The surface this nanobody covers is a stretch of helix and a neighbouring strand on the Era-type G domain of the GTPase Era from Chromobacterium violaceum. All structures and changes in binding described here come from computation, not experiment.

Target sequence: HCGFVAIVGRPNVGKSTLMNHLIGQKISITSKKSQTTRHRVTGIHTEDAAQFVFVDTPGFQTYHKGALNEALNKSVKDSLGSVDCVLFLLEAMRFTAADREVMALLPKKTPVILVVNKLDKAKDKLTLQAFIDEVTAEFEFAGVEVVSAKHGQRLAELLDQVRPHLPE

Starting nanobody: EVKLVESGGGLVQPGGSLRLSCAASGFTVDGALMGWYRQTPGKQRDLVADILSPALIDYGDSVKGRFTISRDNTKNTVYLQMNSLKPEDTAVYYCAAQLSSDPDRRYWGQGTQVTVSS

Predicted starting complex, target first:
């Protein structure tokens, strides 16, 4: 498997921290897709049977201002629709208007996995599930994973959910 | 009338396997925080594993990688698959439930003895 993965979310939700854990190993940027893609490659995670090519979606950075025009909005949606999997990152227990603006740009035809970045201990599972239920009522995700980006928890489980969506 | 009925305990040799079952009635295990705890004499009940959803599963450090909690919603039953058992896993194992409708209360089963001995 080898494919493109985009990580998206509002500012300060933990994208950089998550990305750094996923590509914090010594990894050469080598991929057939990186040579032929219009996406900017930000990192690669390599396993025995898979390469996860993490990409940047350039138009997404200007979105946080709410400056939505048809051309910019379409360009962001097209860029996200051209990757093999999208990770939509949320801060646990905080589902804001800015998060919904990002969610409105998510592709319907490309697998999107909801990634909830938790700050709480496991004993709050009932409250966290209610939060997840609220979010998943608004968009059909291909999967849900709860991680700790800061501590590197459940990242292997997250990659296991992404792997089936990557081309051979 | 919440009920939890445990089964599958017993005597097993080190390195062996057991599967514990917890049949629930009076509520639906789907949507409840279901768990397994264990207790040795003179100690508090320790969390072994709990599950609320596929994304919300935790294991105690000493059992991670050896034990697997799972749920069968059609049978309203929760399982604990215990592999590579060690003498220190010897304990009474309890099924527990917390319902979203009453999150301050934890319901317990009767307990089932697991003994790992050569």
């Amino acid at each position: 498997h080898c494919g493109f993965v985009a990580i998206v979310g509002r500012p300060n939700v933990g994208k950089s921290t998550l990305m750094n854990h996923l590509i914090g190993q010594k990894i050469s940027i080598t991929s057939k897709k990186s040579q032929t893609t219009r996406h900017r490659v930000t990192g690669i995670h390599t396993e025995d049977a898979a390469q996860f090519v993490f990409v940047d979606t350039p138009g997404f950075q200007t979105y946080h201002k709410g400056a939505l025009n048809e051309a910019l909005n379409k360009s962001v949606k097209d860029s996200l629709g051209s990757v093999d999997c999208v990770l939509f990152l949320l801060e646990a227990m905080r589902f804001t208007a800015a998060d919904r603006e990002v969610m409105a740009l998510l592709p319907k035809k490309t697998p999107v996995i909801l990634v909830v970045n938790k700050l709480d201990k496991a004993k709050d599972k009932l409250t966290l599930q209610a939060f997840i239920d609220e979010v998943t009522a608004e968009f059909e995700f291909a999967g849900v994973e709860v991680v700790s980006a800061k501590h590197g928890q459940r990242l292997a489980e997250l990659l296991d959910q992404v792997r089936p969506h990557l081309p051979e | 009338e919440v009920k939890l009925v445990e089964s599958g305990g017993g005597l097993v040799q080190p390195g062996g396997s057991l599967r514990l079952s917890c049949a629930a009635s009076g509520f639906t295990v789907d949507g409840a925080l279901m768990g397994w705890y264990r207790q040795t004499p003179g100690k508090q009940r320790d969390l072994v594993a709990d599950i609320l959803s596929p994304a919300l599963i935790d294991y105690g450090d000493s059992v991670k990688g050896r034990f697997t909690i799972s749920r069968d919603n059609t049978k309203n039953t929760v399982y604990l698959q215990m592999n590579s058992l060690k003498p220190e896993d010897t304990a009474v194992y309890y099924c527990a439930a917390q319902l979203s409708s009453d999150p301050d209360r934890r319901y317990w089963g009767q307990g089932t003895q697991v003994t790992v001995s050569s």

Residues are numbered sequentially along each chain, not by an antibody scheme. At the start, the target's K125 forms salt bridges with the binder's D50 and D58 in CDR2 and lies against L33 in CDR1 and L52 and L56 in CDR2. The target's L126 meets the binder's L33, L52 and, from CDR3, Q98. The binder's S53 hydrogen-bonds to the target's Q129, while L56 also touches the target's L128, Q129 and V146. Each mutant is built from and compared with the reference, the best design so far.

Would the P54->R + Q98->R mutant be predicted to bind more weakly than the starting design, or more strongly? More strongly, most likely, and it becomes the reference. In CDR2, P54 only grazes the target's R154, whereas R54 makes a backbone hydrogen bond to it and rests against the target's Q161. In CDR3, R98 keeps the L126 contact and adds a salt bridge to the target's D124. The binder's A55 also settles against the target's E145. Both long, positive side chains find partners, so either could explain the gain.

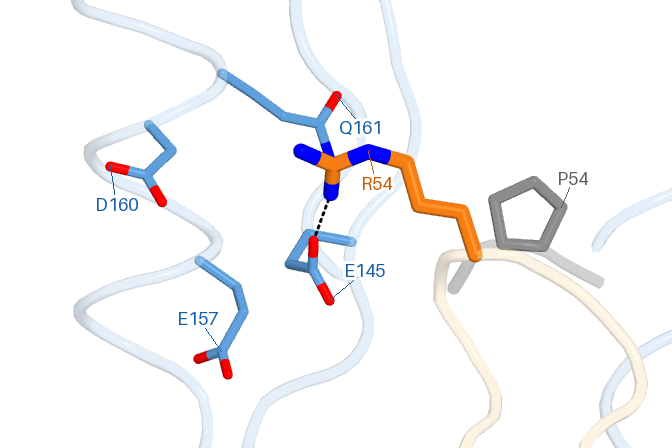
P54->R near the target's E145, E157, D160 and Q161, with the old side chain gray, the new one orange and target residues blue. In every panel, a dashed line is a polar contact in that particular model; the text follows the consensus of the predictions, so the two can differ.

Would L52->Y + A55->Y tighten or loosen the grip on the target? Loosen it, according to the prediction, so the reference stays. Y55 reaches beyond alanine's E145 contact to the target's I132, V144 and V146 and hydrogen-bonds to Q129, but Y52 loses leucine's contact with K125. That loss may outweigh the additions, or the rings may be too bulky.

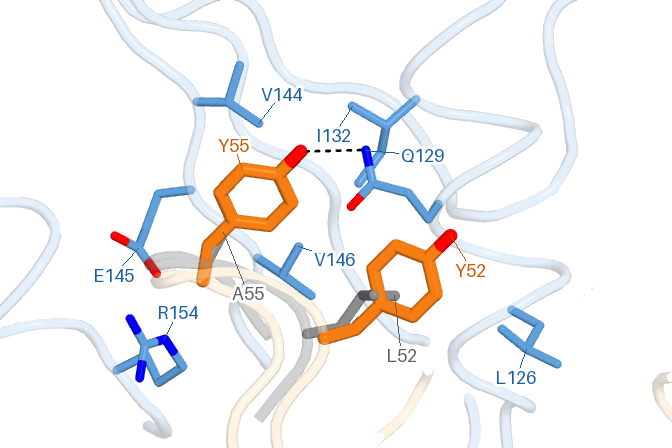
L52->Y + A55->Y among the target's L126, Q129, I132, V144, E145 and V146.

How is binding affected by A55->P? Hardly at all, as modelled, and the reference is unchanged. The proline ring adds the target's V144 to the E145 contact, while the binder's L33 slips off the target's L126. A small gain and a small loss may cancel.

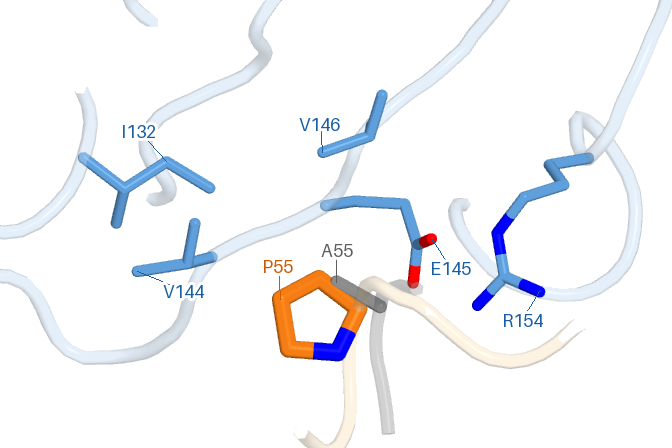
A55->P beside the target's I132, V144, E145, V146 and R154.

If R54->Y + R98->F + P103->I were adopted, would it be worth keeping? No, predicted binding declines sharply. The mutant cannot be placed reliably on the target, so its contacts are unknown. It gives up both arginines, including the charge that pairs with the target's D124, and a CDR3 proline that only brushes L126. No single substitution can be blamed.

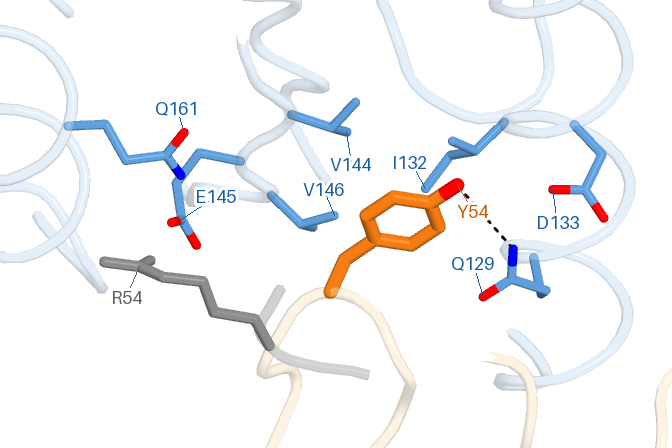
R54->Y with the target's Q129, I132, D133, E145 and Q161.

Does A55->P + S100->P improve affinity for the target? Yes, computed affinity improves, and this is the new reference. P55 lies along the target's strand at V144, E145 and V146. In CDR3, P100 presses against the target's L126, which serine scarcely reaches. Since A55->P alone changes little, the gain probably depends on P100, whose nonpolar ring suits a leucine neighbour.

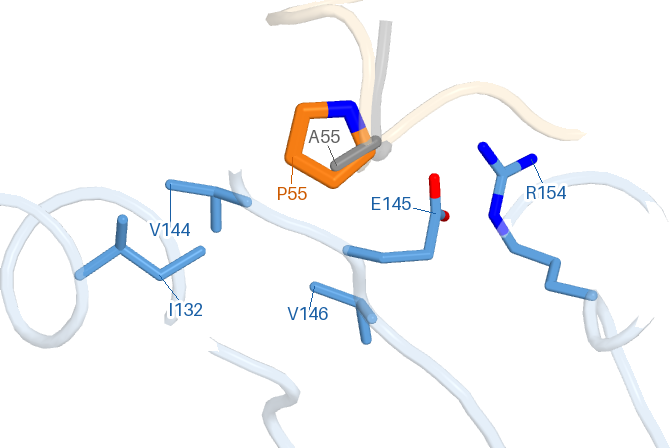
A55->P alongside the target's I132, V144, E145, V146 and R154.

Would the P55->W + D58->E mutant be expected to bind more weakly than the reference, or more strongly? More weakly, most likely, so it is dropped. W55 touches the target's G143 and V144 but leaves E145 and V146, and E58 keeps the K125 salt bridge without aspartate's packing. Elsewhere, the binder's L56 reaches the target's I132 and the binder's I57 gains a backbone hydrogen bond to the target's R154, but the binder's L33, D50 and R54 lose packing against L126, K125 and Q161, respectively. The larger side chains seem to shift the whole interface.

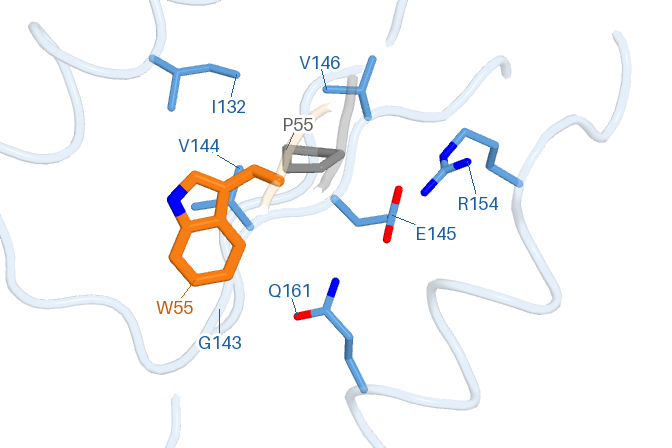
P55->W near the target's G143, V144, E145, V146 and R154.

Would D50->W + R54->S + L56->W tighten or loosen the grip? It is predicted to loosen it greatly, and the reference stands. No dependable bound arrangement emerges. In the reference, D50 pairs with the target's K125, L56 fits between helix and strand, and R54 touches R154 and Q161. Losing a charge partner and crowding K125 with tryptophans is a plausible cause, though R54->S may contribute.

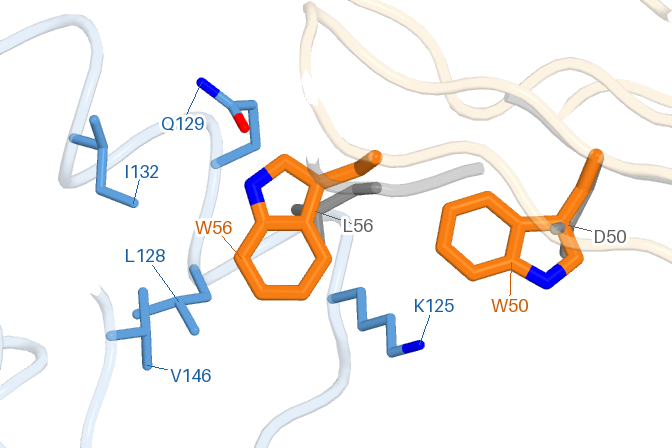
D50->W + L56->W, with the old binder laid onto the new pose, near the target's K125, L128, Q129, I132 and V146.

How is binding affected by L52->H? Very negatively, in the prediction, so leucine stays. L52 lies against K125, L126 and Q129 on the target's helix, whereas the histidine mutant has no trustworthy placement. This lone substitution suggests that a polar ring is a poor replacement for an aliphatic side chain here.

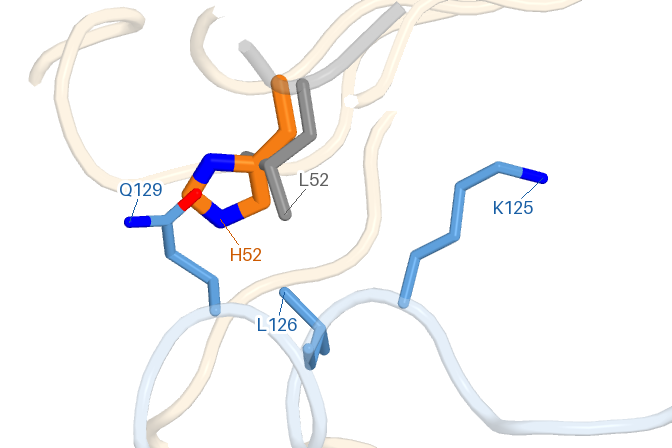
L52->H facing the target's K125, L126 and Q129.

If D30->E + L52->V + P55->A were adopted, would it be worth keeping? Yes, modelled binding improves slightly, making this the reference. V52 retains the target's K125 and Q129 but not L126, and A55 retains V144 and E145 but not V146. Binder position 30, in CDR1, has no lasting target contact with either side chain. The contacts do not explain the improvement.

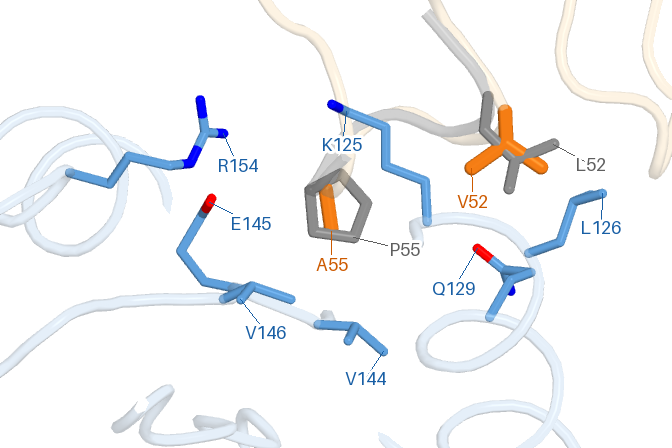
L52->V + P55->A with the target's K125, L126, Q129, V144, E145 and V146.

Does L33->Y + A55->D + L56->V improve affinity? No, expected affinity drops steeply, and the mutant is set aside. Its position on the target is uncertain, leaving only the old contacts as clues. Tyrosine may crowd the target's K125 and L126, aspartate may be repelled by E145, and valine may be too short to span helix and strand as L56 does.

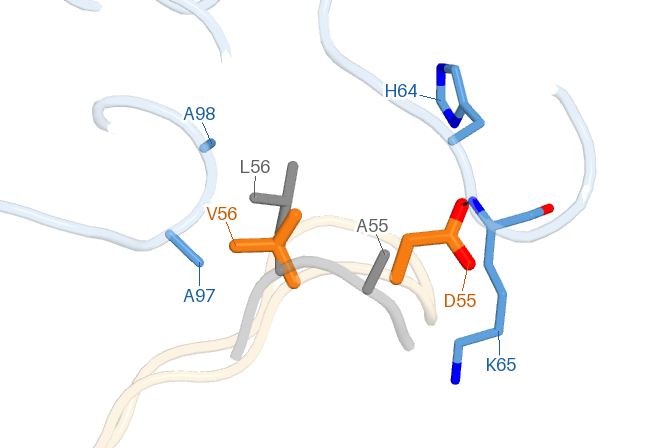
A55->D + L56->V, with the old binder laid onto the new pose, near the target's H64, K65, A97 and A98.

Would the D50->A + R54->S + L56->V mutant be predicted to bind more weakly or more strongly? Far more weakly, most likely, so the reference holds. The modelling yields no convincing complex. R54 only skims the target's R154 and Q161 in this reference, so suspicion falls more on removing D50's salt bridge to K125 and shortening L56, although neither is tested alone.

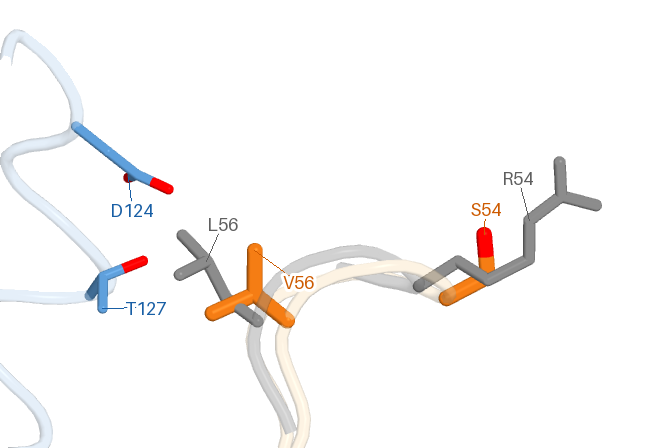
R54->S + L56->V, with the old binder laid onto the new pose, near the target's D124 and T127.

Would A55->N + D58->Q tighten or loosen the grip? Loosen it severely, as computed, and neither is kept. N55 hydrogen-bonds to the backbone of the target's V144 but leaves E145. Q58 offers the target's K125 a neutral hydrogen bond in place of a salt bridge and packing, and the binder's L56 loses touch with that lysine too. The new hydrogen bonds apparently cannot make up for a poorer hold on K125.

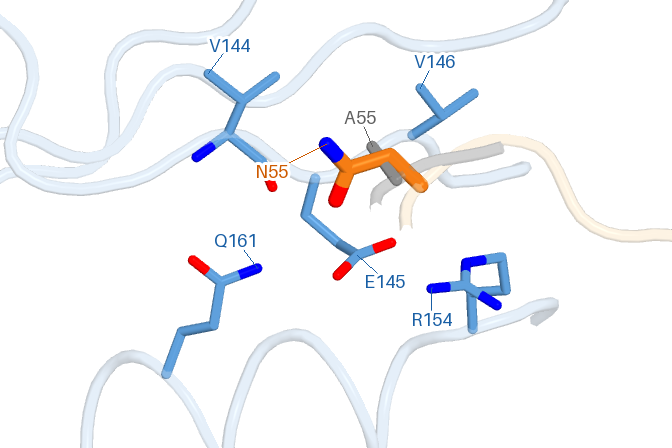
A55->N beside the target's V144, E145, V146, R154 and Q161.

How is binding affected by V52->L? Negatively, by prediction, so valine stays. Leucine regains the target's L126, and the binder's A55 gains contact with V146 and a backbone hydrogen bond to R154. However, the binder's D50 no longer packs against K125. The fit around that lysine may matter more than the additions, but the contacts do not settle it.

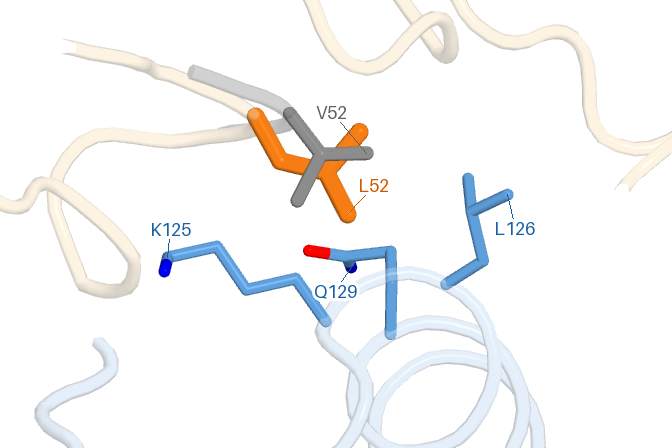
V52->L facing the target's K125, L126 and Q129.

If V52->L + A55->P were adopted, would it be worth keeping? Not especially; predicted binding barely changes, and the reference remains. L52 reaches the target's L126 and P55 reaches V146, while the binder's L56 loses V146 and its R54 comes close to the like-charged R154 of the target. Proline seems to offset leucine's cost here despite doing little alone earlier, suggesting that its value depends on its surroundings.

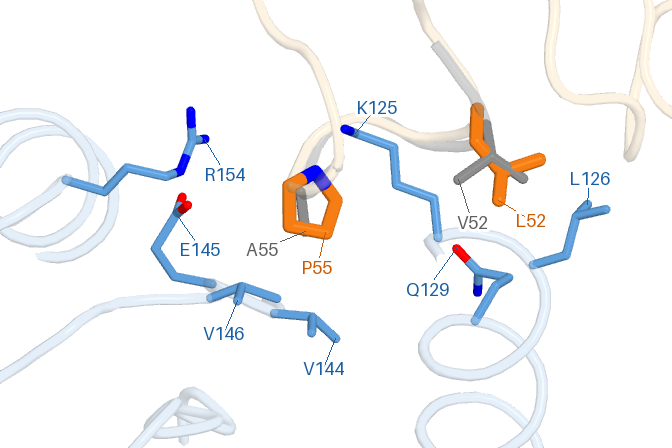
V52->L + A55->P among the target's K125, L126, Q129, V144, V146 and R154.

Does R98->Q + P100->A improve affinity? No, computed affinity slips slightly, so R98 and P100 stay. Q98 still touches the target's L126 but cannot form the salt bridge to D124, and A100 hardly reaches L126. Together, these CDR3 contacts appear to make a modest contribution.

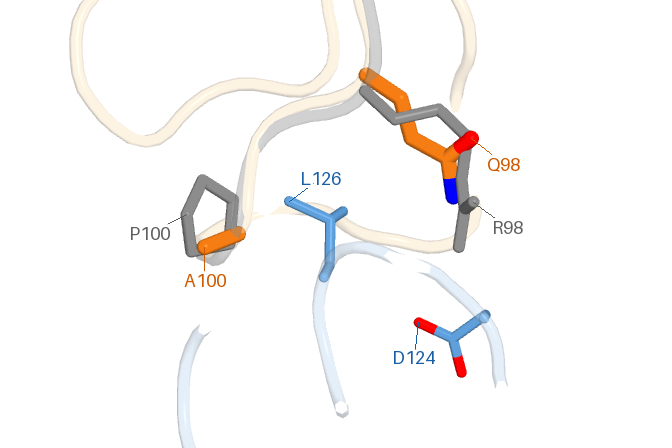
R98->Q + P100->A next to the target's D124 and L126.

Would the I57->D mutant be expected to bind more weakly than the reference, or more strongly? Slightly more strongly, most likely, and it becomes the reference. In CDR2, I57 makes only glancing contact with the target's K125 and R154, whereas D57 forms a salt bridge with R154, a loop residue. The new charge pair probably accounts for the gain, perhaps tempered by the binder's D58 losing its packing against K125.

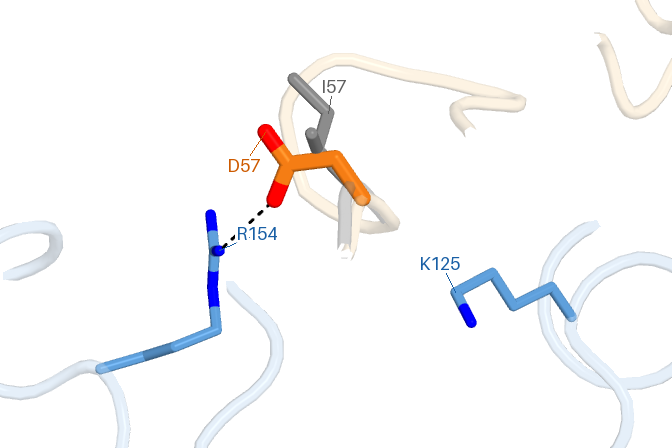
I57->D near the target's K125 and R154.

Would R106->E tighten or loosen the predicted grip? Neither, likely, and it is not carried forward. This CDR3 position has no persistent contact with the target, whichever charge it carries. The binder's D58 regains packing against K125 as D50 loses it, and its R54 loses both the Q161 contact and a salt bridge it makes to E145 in the reference. These shifts have no clear net effect on predicted binding.

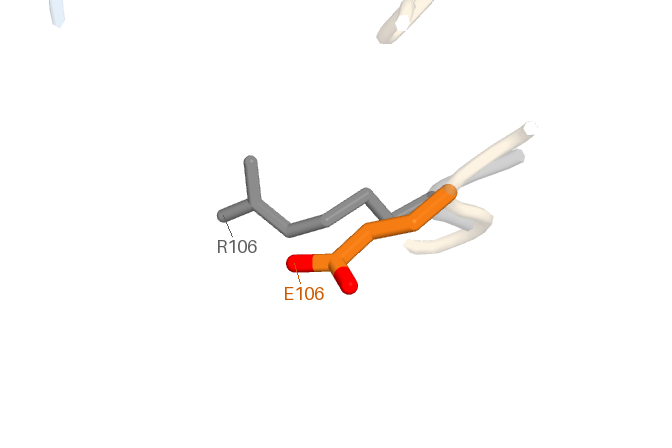
R106->E, with no target residue close enough to be drawn.

The best design overall is the I57->D mutant, which differs from the start by D30->E + L52->V + P54->R + I57->D + Q98->R + S100->P. It is predicted to bind far better than the starting nanobody, with moderate confidence in the modelled interface.

Final nanobody: EVKLVESGGGLVQPGGSLRLSCAASGFTVEGALMGWYRQTPGKQRDLVADIVSRALDDYGDSVKGRFTISRDNTKNTVYLQMNSLKPEDTAVYYCAARLPSDPDRRYWGQGTQVTVSS

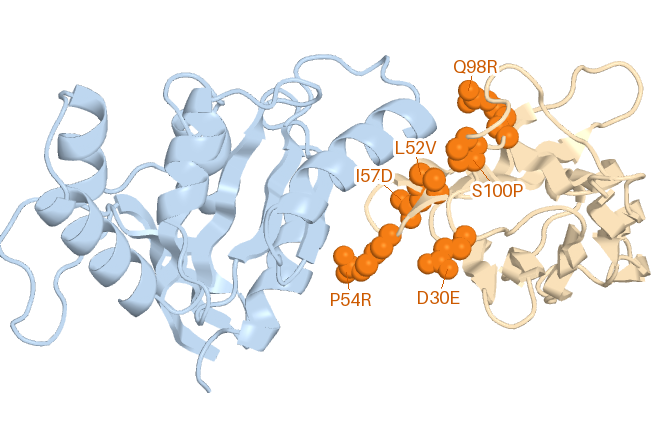
The final complex, with the target pale blue, the binder pale orange and side chains that differ from the start as orange spheres.

The predictions favor a binder that surrounds the target's K125, with aspartates at binder positions 50 and 58 to meet its charge and aliphatic side chains at 33, 52 and 56 to lie against it. Valine does best at 52, with leucine workable, while L56 spans helix and strand and S53 hydrogen-bonds to the target's Q129. Position 55 suits a compact alanine or proline against the strand. Around this core, the favored design pairs R54 with the target's E145, D57 with R154 and R98 with D124, and sets P100 against L126.

The predictions argue against histidine at 52. Less specifically, because the substitutions come in combination, they also disfavor aromatic bulk at 33 or in CDR2, a shorter side chain at 56, and loss of the negative charge at 50 or 58. Extra contacts seem to offer little when they disturb the fit around the target's K125.